# A two-helix binder on lactaldehyde reductase

A phenylalanine stands out on one helix of bacterial lactaldehyde reductase, offering its ring to both helices of a 63-residue minibinder. Around it lie aliphatic side chains, bordered by polar groups. All structures and binding effects described here come from computer prediction, not from experiment.

Target sequence: MLIAANMAGIAFSNAQVGLVHALAHSVGAKFKVHHGLANSILLPACLRYNADACGEIYLNILSALGVNIERIQPDEAGDVLADKIVEFTKKLSLPQKLRDVGVPEKGLKECSEIALSDGAIIYNPKFVTDSTEILRIYQLAW

Starting binder: MSEEELDKVDETFDSLLEFIDKVFFIYKKGKGKSDDVKEKIKELAKELLKLLEELIEFVEKER

Co-folded model of the target and the binder:
């Protein structure tokens, strides 16, 4: 079986959401957070983090999902998309915060350091070199 | 939350993340301006929207 080749192909094709994956894998490994719930909580925060680098692409995503983008600027698109994801997860009554799924606040620092070492993070649209940036994202999602 | 609901959440968010990543790839390759690029993104969005709606309906039935 070509598991190593498949994993490399998956990582390459998922590079633009690598921040979400790195953060979700870290809290999942450390605190046993269900992968889909971690993704649902962290995706909005990661979209806001990448917003100033991905505005035009995020506008295209919003438009394809049926959102009227006539009055949305590129630098607003990440927050609008994040808000739409939060609206969706709230409609489903999904947990909204990391504290709601068993992640203690004092565990966020270690998770941010683990996430920084995740190879997927180097493909994020914005260069992330400091676990402090990741800790900020976790704190906003906590 | 039931195990079935968690599986659907997993599937839905895996698909959402894959959709975002595919849009980025398609947009960069086609520069985001051609009708072919926009049509491909719209087609991917239809598949994703169907999954999102199915999860909403599933959860609403469980209430």
């Amino acid at each position: 079986m070509l598991i190593a080749a498949n994993m490399a192909g998956i990582a390459f094709s998922n590079a633009q959401v690598g921040l979400v994956h790195a953060l979700a894998h870290s809290v999942g490994a450390k605190f046993k957070v269900h992968h889909g719930l971690a993704n649902s909580i962290l995706l909005p925060a990661c979209l806001r983090y990448n917003a100033d680098a991905c505005g035009e692409i995020y506008l295209n995503i919003l438009s394809a999902l049926g959102v009227n983008i006539e009055r949305i600027q590129p630098d607003e698109a990440g927050d609008v998309l994040a808000d739409k994801i939060v609206e969706f997860t709230k409609k489903l009554s999904l947990p909204q915060k990391l504290r709601d799924v068993g992640v203690p606040e004092k565990g966020l620092k270690e998770c941010s350091e683990i996430a920084l070492s995740d190879g997927a993070i180097i493909y994020n649209p914005k260069f992330v070199t400091d676990s402090t940036e990741i800790l900020r994202i976790y704190q906003l999602a906590w | 939350m039931s195990e079935e609901e968690l599986d659907k959440v997993d599937e839905t968010f895996d698909s959402l993340l894959e959709f975002i990543d595919k849009v980025f790839f398609i947009y960069k390759k086609g520069k985001g301006k051609s009708d072919d690029v926009k049509e491909k993104i719209k087609e991917l969005a239809k598949e994703l929207l169907k999954l999102l709606e199915e999860l909403i309906e599933f959860v609403e039935k469980e209430r």

The ring belongs to the target's Phe88. The binder's first helix lays Phe13 against it and sets Leu17 and Ile20 on the target's Val17 and Leu43, while its second helix covers the target's Leu65, Phe88 and Leu92. Each mutant alters the binder and is compared with the best design so far, initially the starting sequence.

## The His34 edge and the hydrophobic face

D10Q is predicted to be harmless, bringing no real gain. In the first helix, Asp10 hydrogen-bonds to the target's His34 and the backbone of Gly36. Glutamine keeps the histidine bond and simply rests against the glycine, so a negative charge seems unnecessary here.

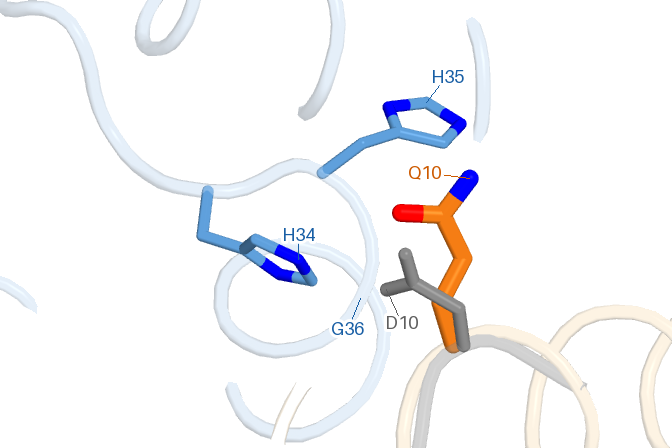
D10Q beside the target's His34 and Gly36, with the old side chain gray, the new one orange and target residues blue. Dashes in these pictures mark polar contacts in a single prediction; the text follows the consensus of the predictions, so the two can differ.

The combination D10E, L17M and I56V is also predicted to be neutral. Glu10 touches the target's His34 and Gly36 without either hydrogen bond. Met17 keeps the leucine's partners and adds the target's His21, while the shorter Val56 gives up the target's Lys91. Gains and losses may offset one another.

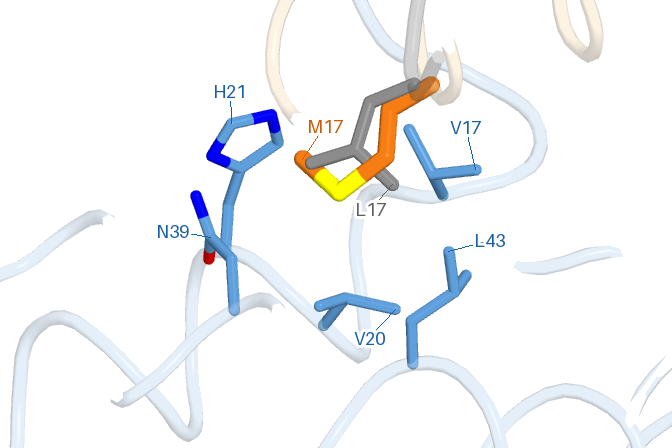
L17M among the target's Val17, Val20, His21, Asn39 and Leu43.

Together, F19M, Y27N and K42M are predicted to be very harmful. Phe19 covers the target's Ile61 and Leu65, whereas methionine finds no stable partner. Replacing Tyr27 with asparagine keeps the target's Ile57 but loses Asn60, and Met42 settles on the target's Ala64. Removing two broad rings from a largely nonpolar surface is a plausible cause.

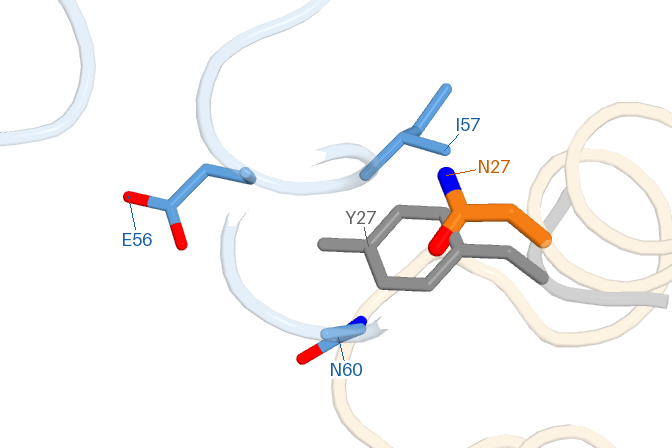
Y27N near the target's Glu56, Ile57 and Asn60.

## The rim and the approach to Leu43

For E18L, the prediction is no appreciable change. Neither glutamate nor leucine at this first-helix position makes lasting contact with the target, so the added hydrophobicity apparently goes unused.

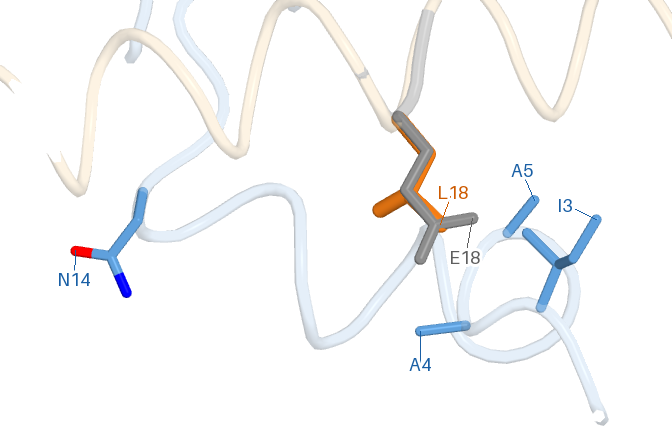
E18L with the target's Ile3, Ala4, Ala5 and Asn14.

K42S is likewise predicted to be harmless. Lys42 only grazes the target's Ala64, and serine forfeits that marginal contact.

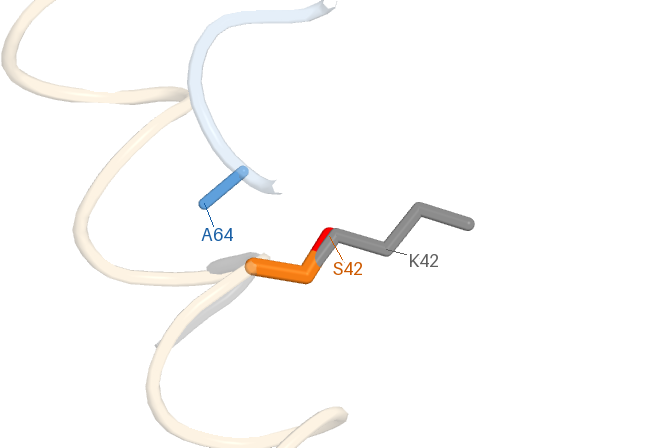
K42S opposite the target's Ala64.

A mutant carrying M1Y, L6Y and D21Y is predicted to be harmful. Tyr1 hydrogen-bonds to the backbone of the target's Leu92 but leaves Leu37, and Tyr6 retains the leucine's partners. Tyr21 loses the aspartate's contact with the target's Asn14, and the binder's Arg63 no longer bonds to the target's Ser93. The bulky rings may fit these edges poorly, though none is tested alone.

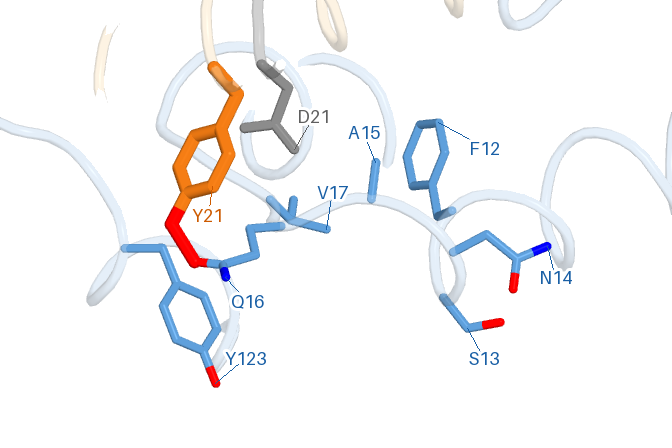
D21Y beside the target's stretch from Phe12 to Val17.

L16A is predicted to make little difference. Alanine cannot reach the target's Leu43 as leucine does, and the binder's Thr12 and Phe13 lose contact with the target's Phe88. The contacts do not explain why these losses are tolerated.

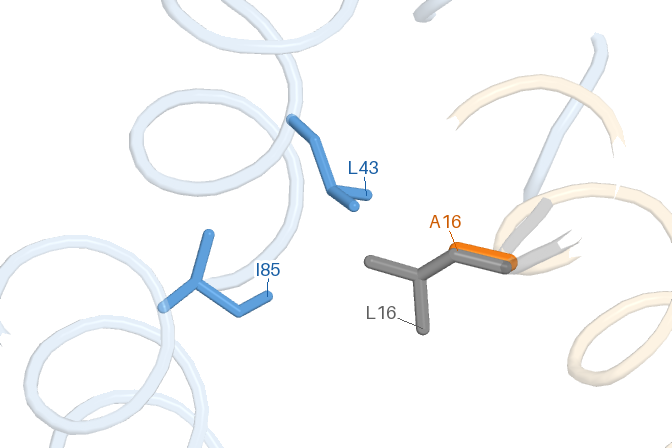
L16A near the target's Leu43 and Ile85.

On its own, K42M is predicted to be harmless. Methionine sits more firmly than lysine on the target's Ala64, without benefit. This points to F19M, Y27N or both as the source of the earlier triple mutant's damage.

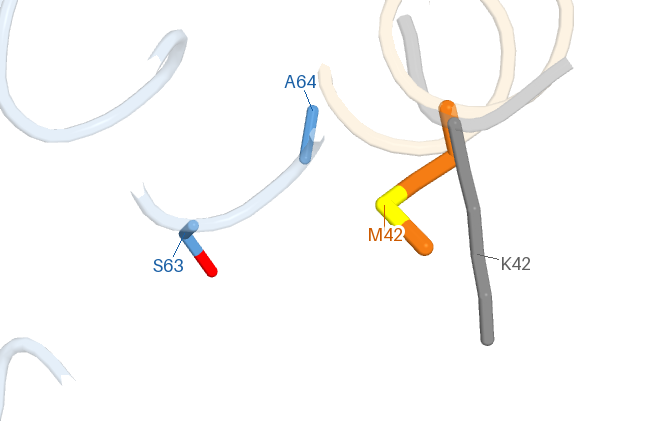
K42M next to the target's Ser63 and Ala64.

## Polar contacts and the patch around Phe88

Combining D10L, D21S and R63L is predicted to do great harm. Leu10 trades hydrogen bonds for packing on the target's His34, Gly36 and Leu37. Ser21 bonds to the backbone of the target's Asn14, but Leu63 loses the arginine's bond to the target's Ser93, and the binder's Met1 comes off the surface. Since Glu10 also lacks the bonds at position 10 in a neutral mutant, their loss alone is an unlikely explanation.

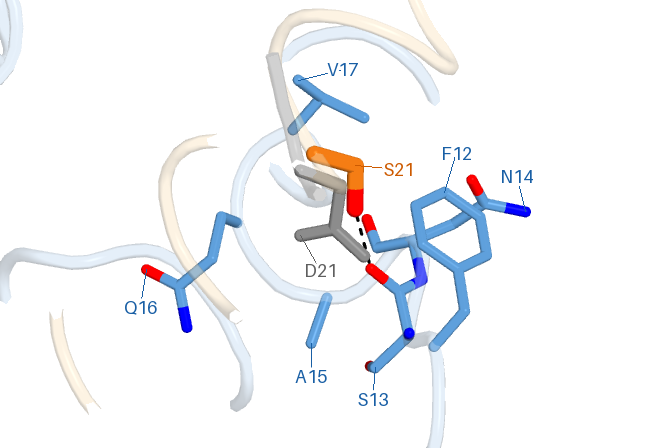
D21S alongside the target's Asn14, Ala15, Gln16 and Val17.

V9N with L17I and L48I is predicted to be very harmful too. Asn9 loses the valine's contact with the target's Gly36 and places a polar amide against Leu94. Ile17, branched nearer the backbone than leucine, no longer reaches the target's Val20. Position 48 just brushes the target's Leu65 either way, so suspicion falls mainly on the first two mutations.

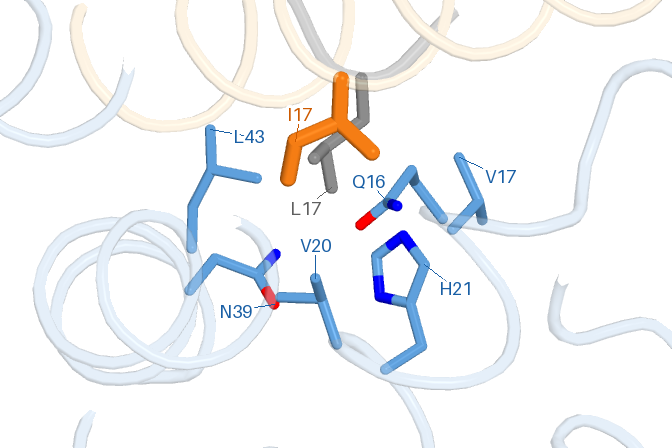
L17I among the target's Val17, Val20, Asn39 and Leu43.

The set T12W, L52V and I56E is predicted to be harmful. Trp12 and Val52 both stay on the target's Phe88, but the binder's Phe13 loses that contact. Glu56 forms a salt bridge with the target's Lys91 while abandoning Leu92. An exposed ion pair may be poor compensation for disturbed hydrophobic packing. The starting sequence remains the best design so far.

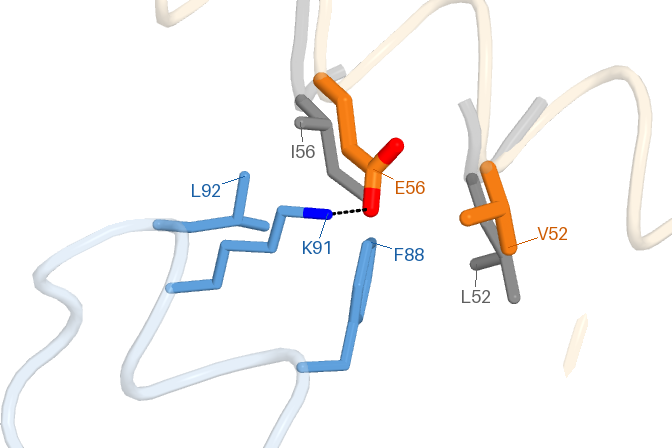
I56E and L52V facing the target's Phe88, Lys91 and Leu92.

## The binder's loop and the surface from Gln16 to Phe88

L16I, K31L and G32I are together predicted to be helpful. Ile16 exchanges the leucine's packing on the target's Leu43 for light contact with Leu43, Ile85 and Phe88. In the binder's loop, position 31 stays clear of the target, while Ile32 rests on the target's Asn60, which glycine hardly reaches. The binder's Phe13 and Ala45 also gain the target's Ile85 and Leu65, respectively. No single mutation can take the credit, and all three are carried forward.

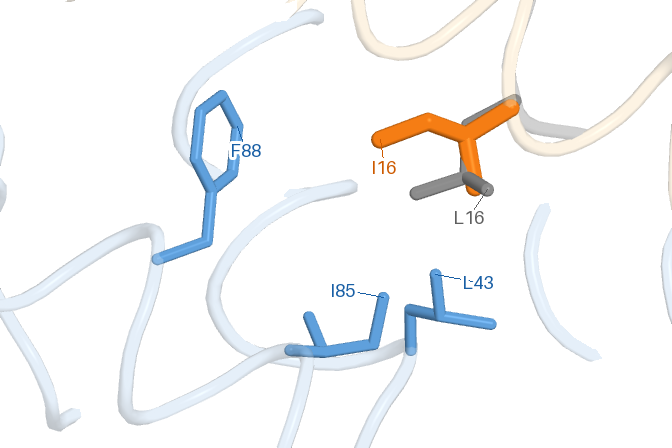
L16I with the target's Leu43, Ile85 and Phe88.

On this new background, F24T is predicted to be helpful. Phe24 now lies against the target's Ala15, Cys54, Ile57, Tyr58 and Pro125. Threonine keeps only Ile57 of these, but hydrogen-bonds to the target's Gln16. The binder's Asp21 gains bonds to the backbone of the target's Gln16 and Val17, although its Asp10 loses the bond to the target's His34. A smaller, polar side chain may let the aspartate settle against backbone NH groups, which are natural partners for a carboxylate. This mutant becomes the best design so far.

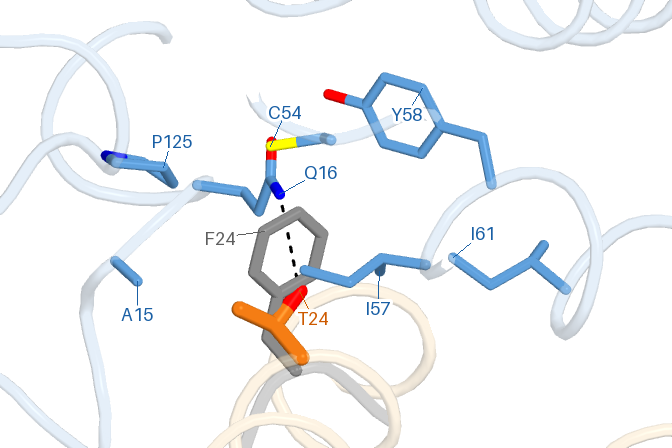
F24T amid the target's Ala15, Gln16, Cys54, Ile57, Tyr58 and Pro125.

I20M is predicted to be neutral. Methionine keeps the target's Gln16, Leu43 and Ile61 and extends to Leu47 and Leu81. However, the binder's Phe19 slips off the target's Ile61, perhaps cancelling the advantage.

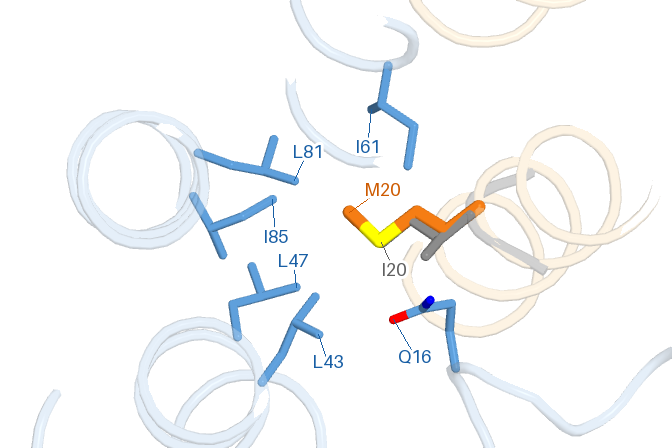
I20M among the target's Gln16, Leu43, Leu47, Ile61 and Leu81.

Great harm is predicted for F13Y, I16F and T24I combined. Tyr13 hydrogen-bonds to the target's Thr89 but loses the phenylalanine's contacts with Asn39, Leu43 and Ile85. Phe16 packs against the target's Leu43 and Ile85, while the binder's Ile20 loses the target's Leu43. Ile24 touches the target's Pro125 but cannot bond to Gln16. Crowding at the centre and the missing hydroxyl at position 24 may both contribute.

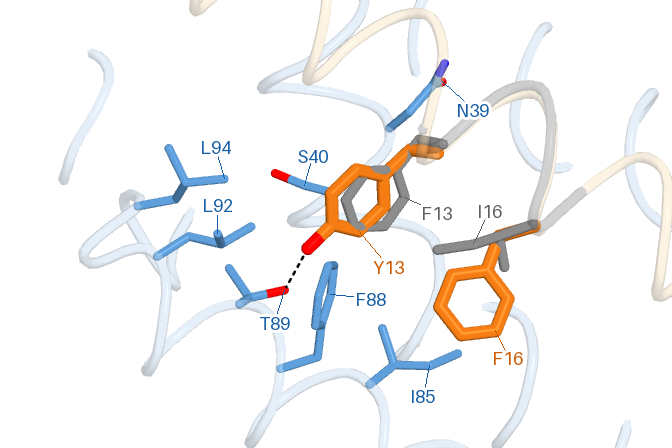
F13Y and I16F near the target's Asn39, Ser40, Ile85, Phe88 and Thr89.

Tested alone, L17M is predicted to be harmless. Methionine preserves the leucine's packing on the target's Val17, Val20 and Leu43 and adds His21 and Asn39. Leucine apparently covers what matters here already.

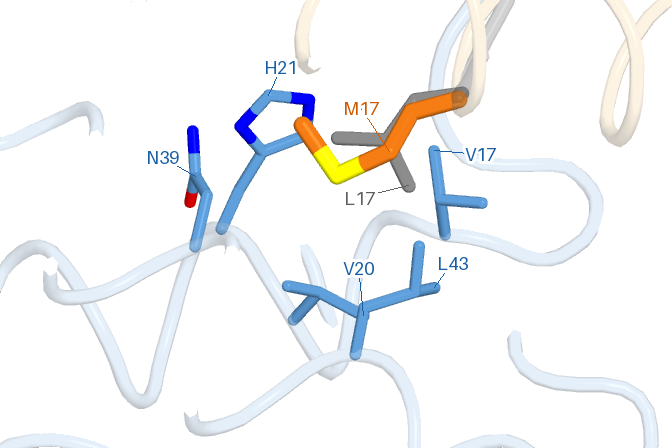
L17M with the target's Val17, Val20, His21, Asn39 and Leu43.

E3Q, D14G and I56V together leave predicted binding about the same. Position 3 is away from the target with either residue, and Gly14 sheds only faint contacts with the target's His21 and Asn39. Val56 still covers the target's Phe88 and Leu92, and here also touches Lys91.

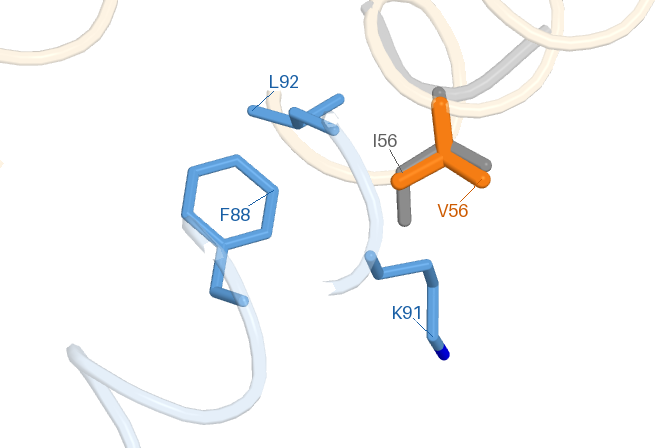
I56V against the target's Phe88, Lys91 and Leu92.

## What the target wants from a binder

The best design overall carries L16I, F24T, K31L and G32I. It is predicted to bind better than the starting design, with a confidently modelled interface.

Final binder: MSEEELDKVDETFDSILEFIDKVTFIYKKGLIKSDDVKEKIKELAKELLKLLEELIEFVEKER

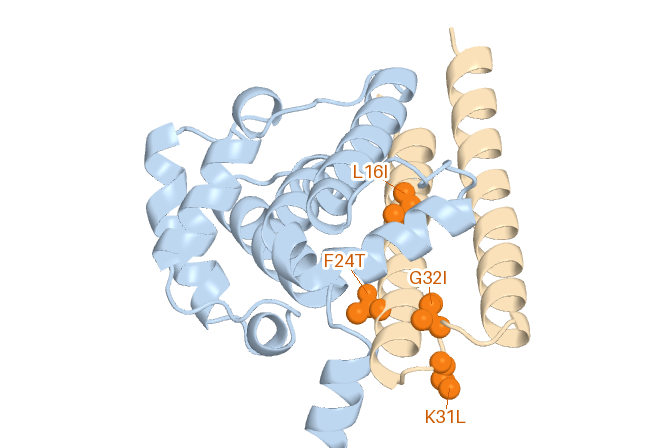
The final complex, with the target pale blue, the binder pale orange and side chains that differ from the start as orange spheres.

The predictions favor a continuous hydrophobic face. Binder Phe13 fills the space around the target's Leu43, Ile85 and Phe88, with leucine or methionine at 17 and isoleucine or methionine at 20 beside it. Binder Phe19 and Tyr27 cover the target's Leu65, Ile61 and Ile57, and Ile32 extends the face to Asn60. Val9 meets the target's Leu94, while Leu52 and isoleucine or valine at 56 cover the Phe88 and Leu92 patch.

Near the target's Gln16, the predictions favor polar complementarity: a small threonine at binder position 24, and Asp21 bonding to the target's backbone. Binder position 10 accepts several polar residues, and positions 18 and 42 seem to offer little gain.

Changes to avoid are enlarging the rings at the centre, removing those at 19 and 27, replacing Asp21 or Arg63, and putting polar groups on hydrophobic patches. These cautions come from combined mutations, so individual blame remains uncertain.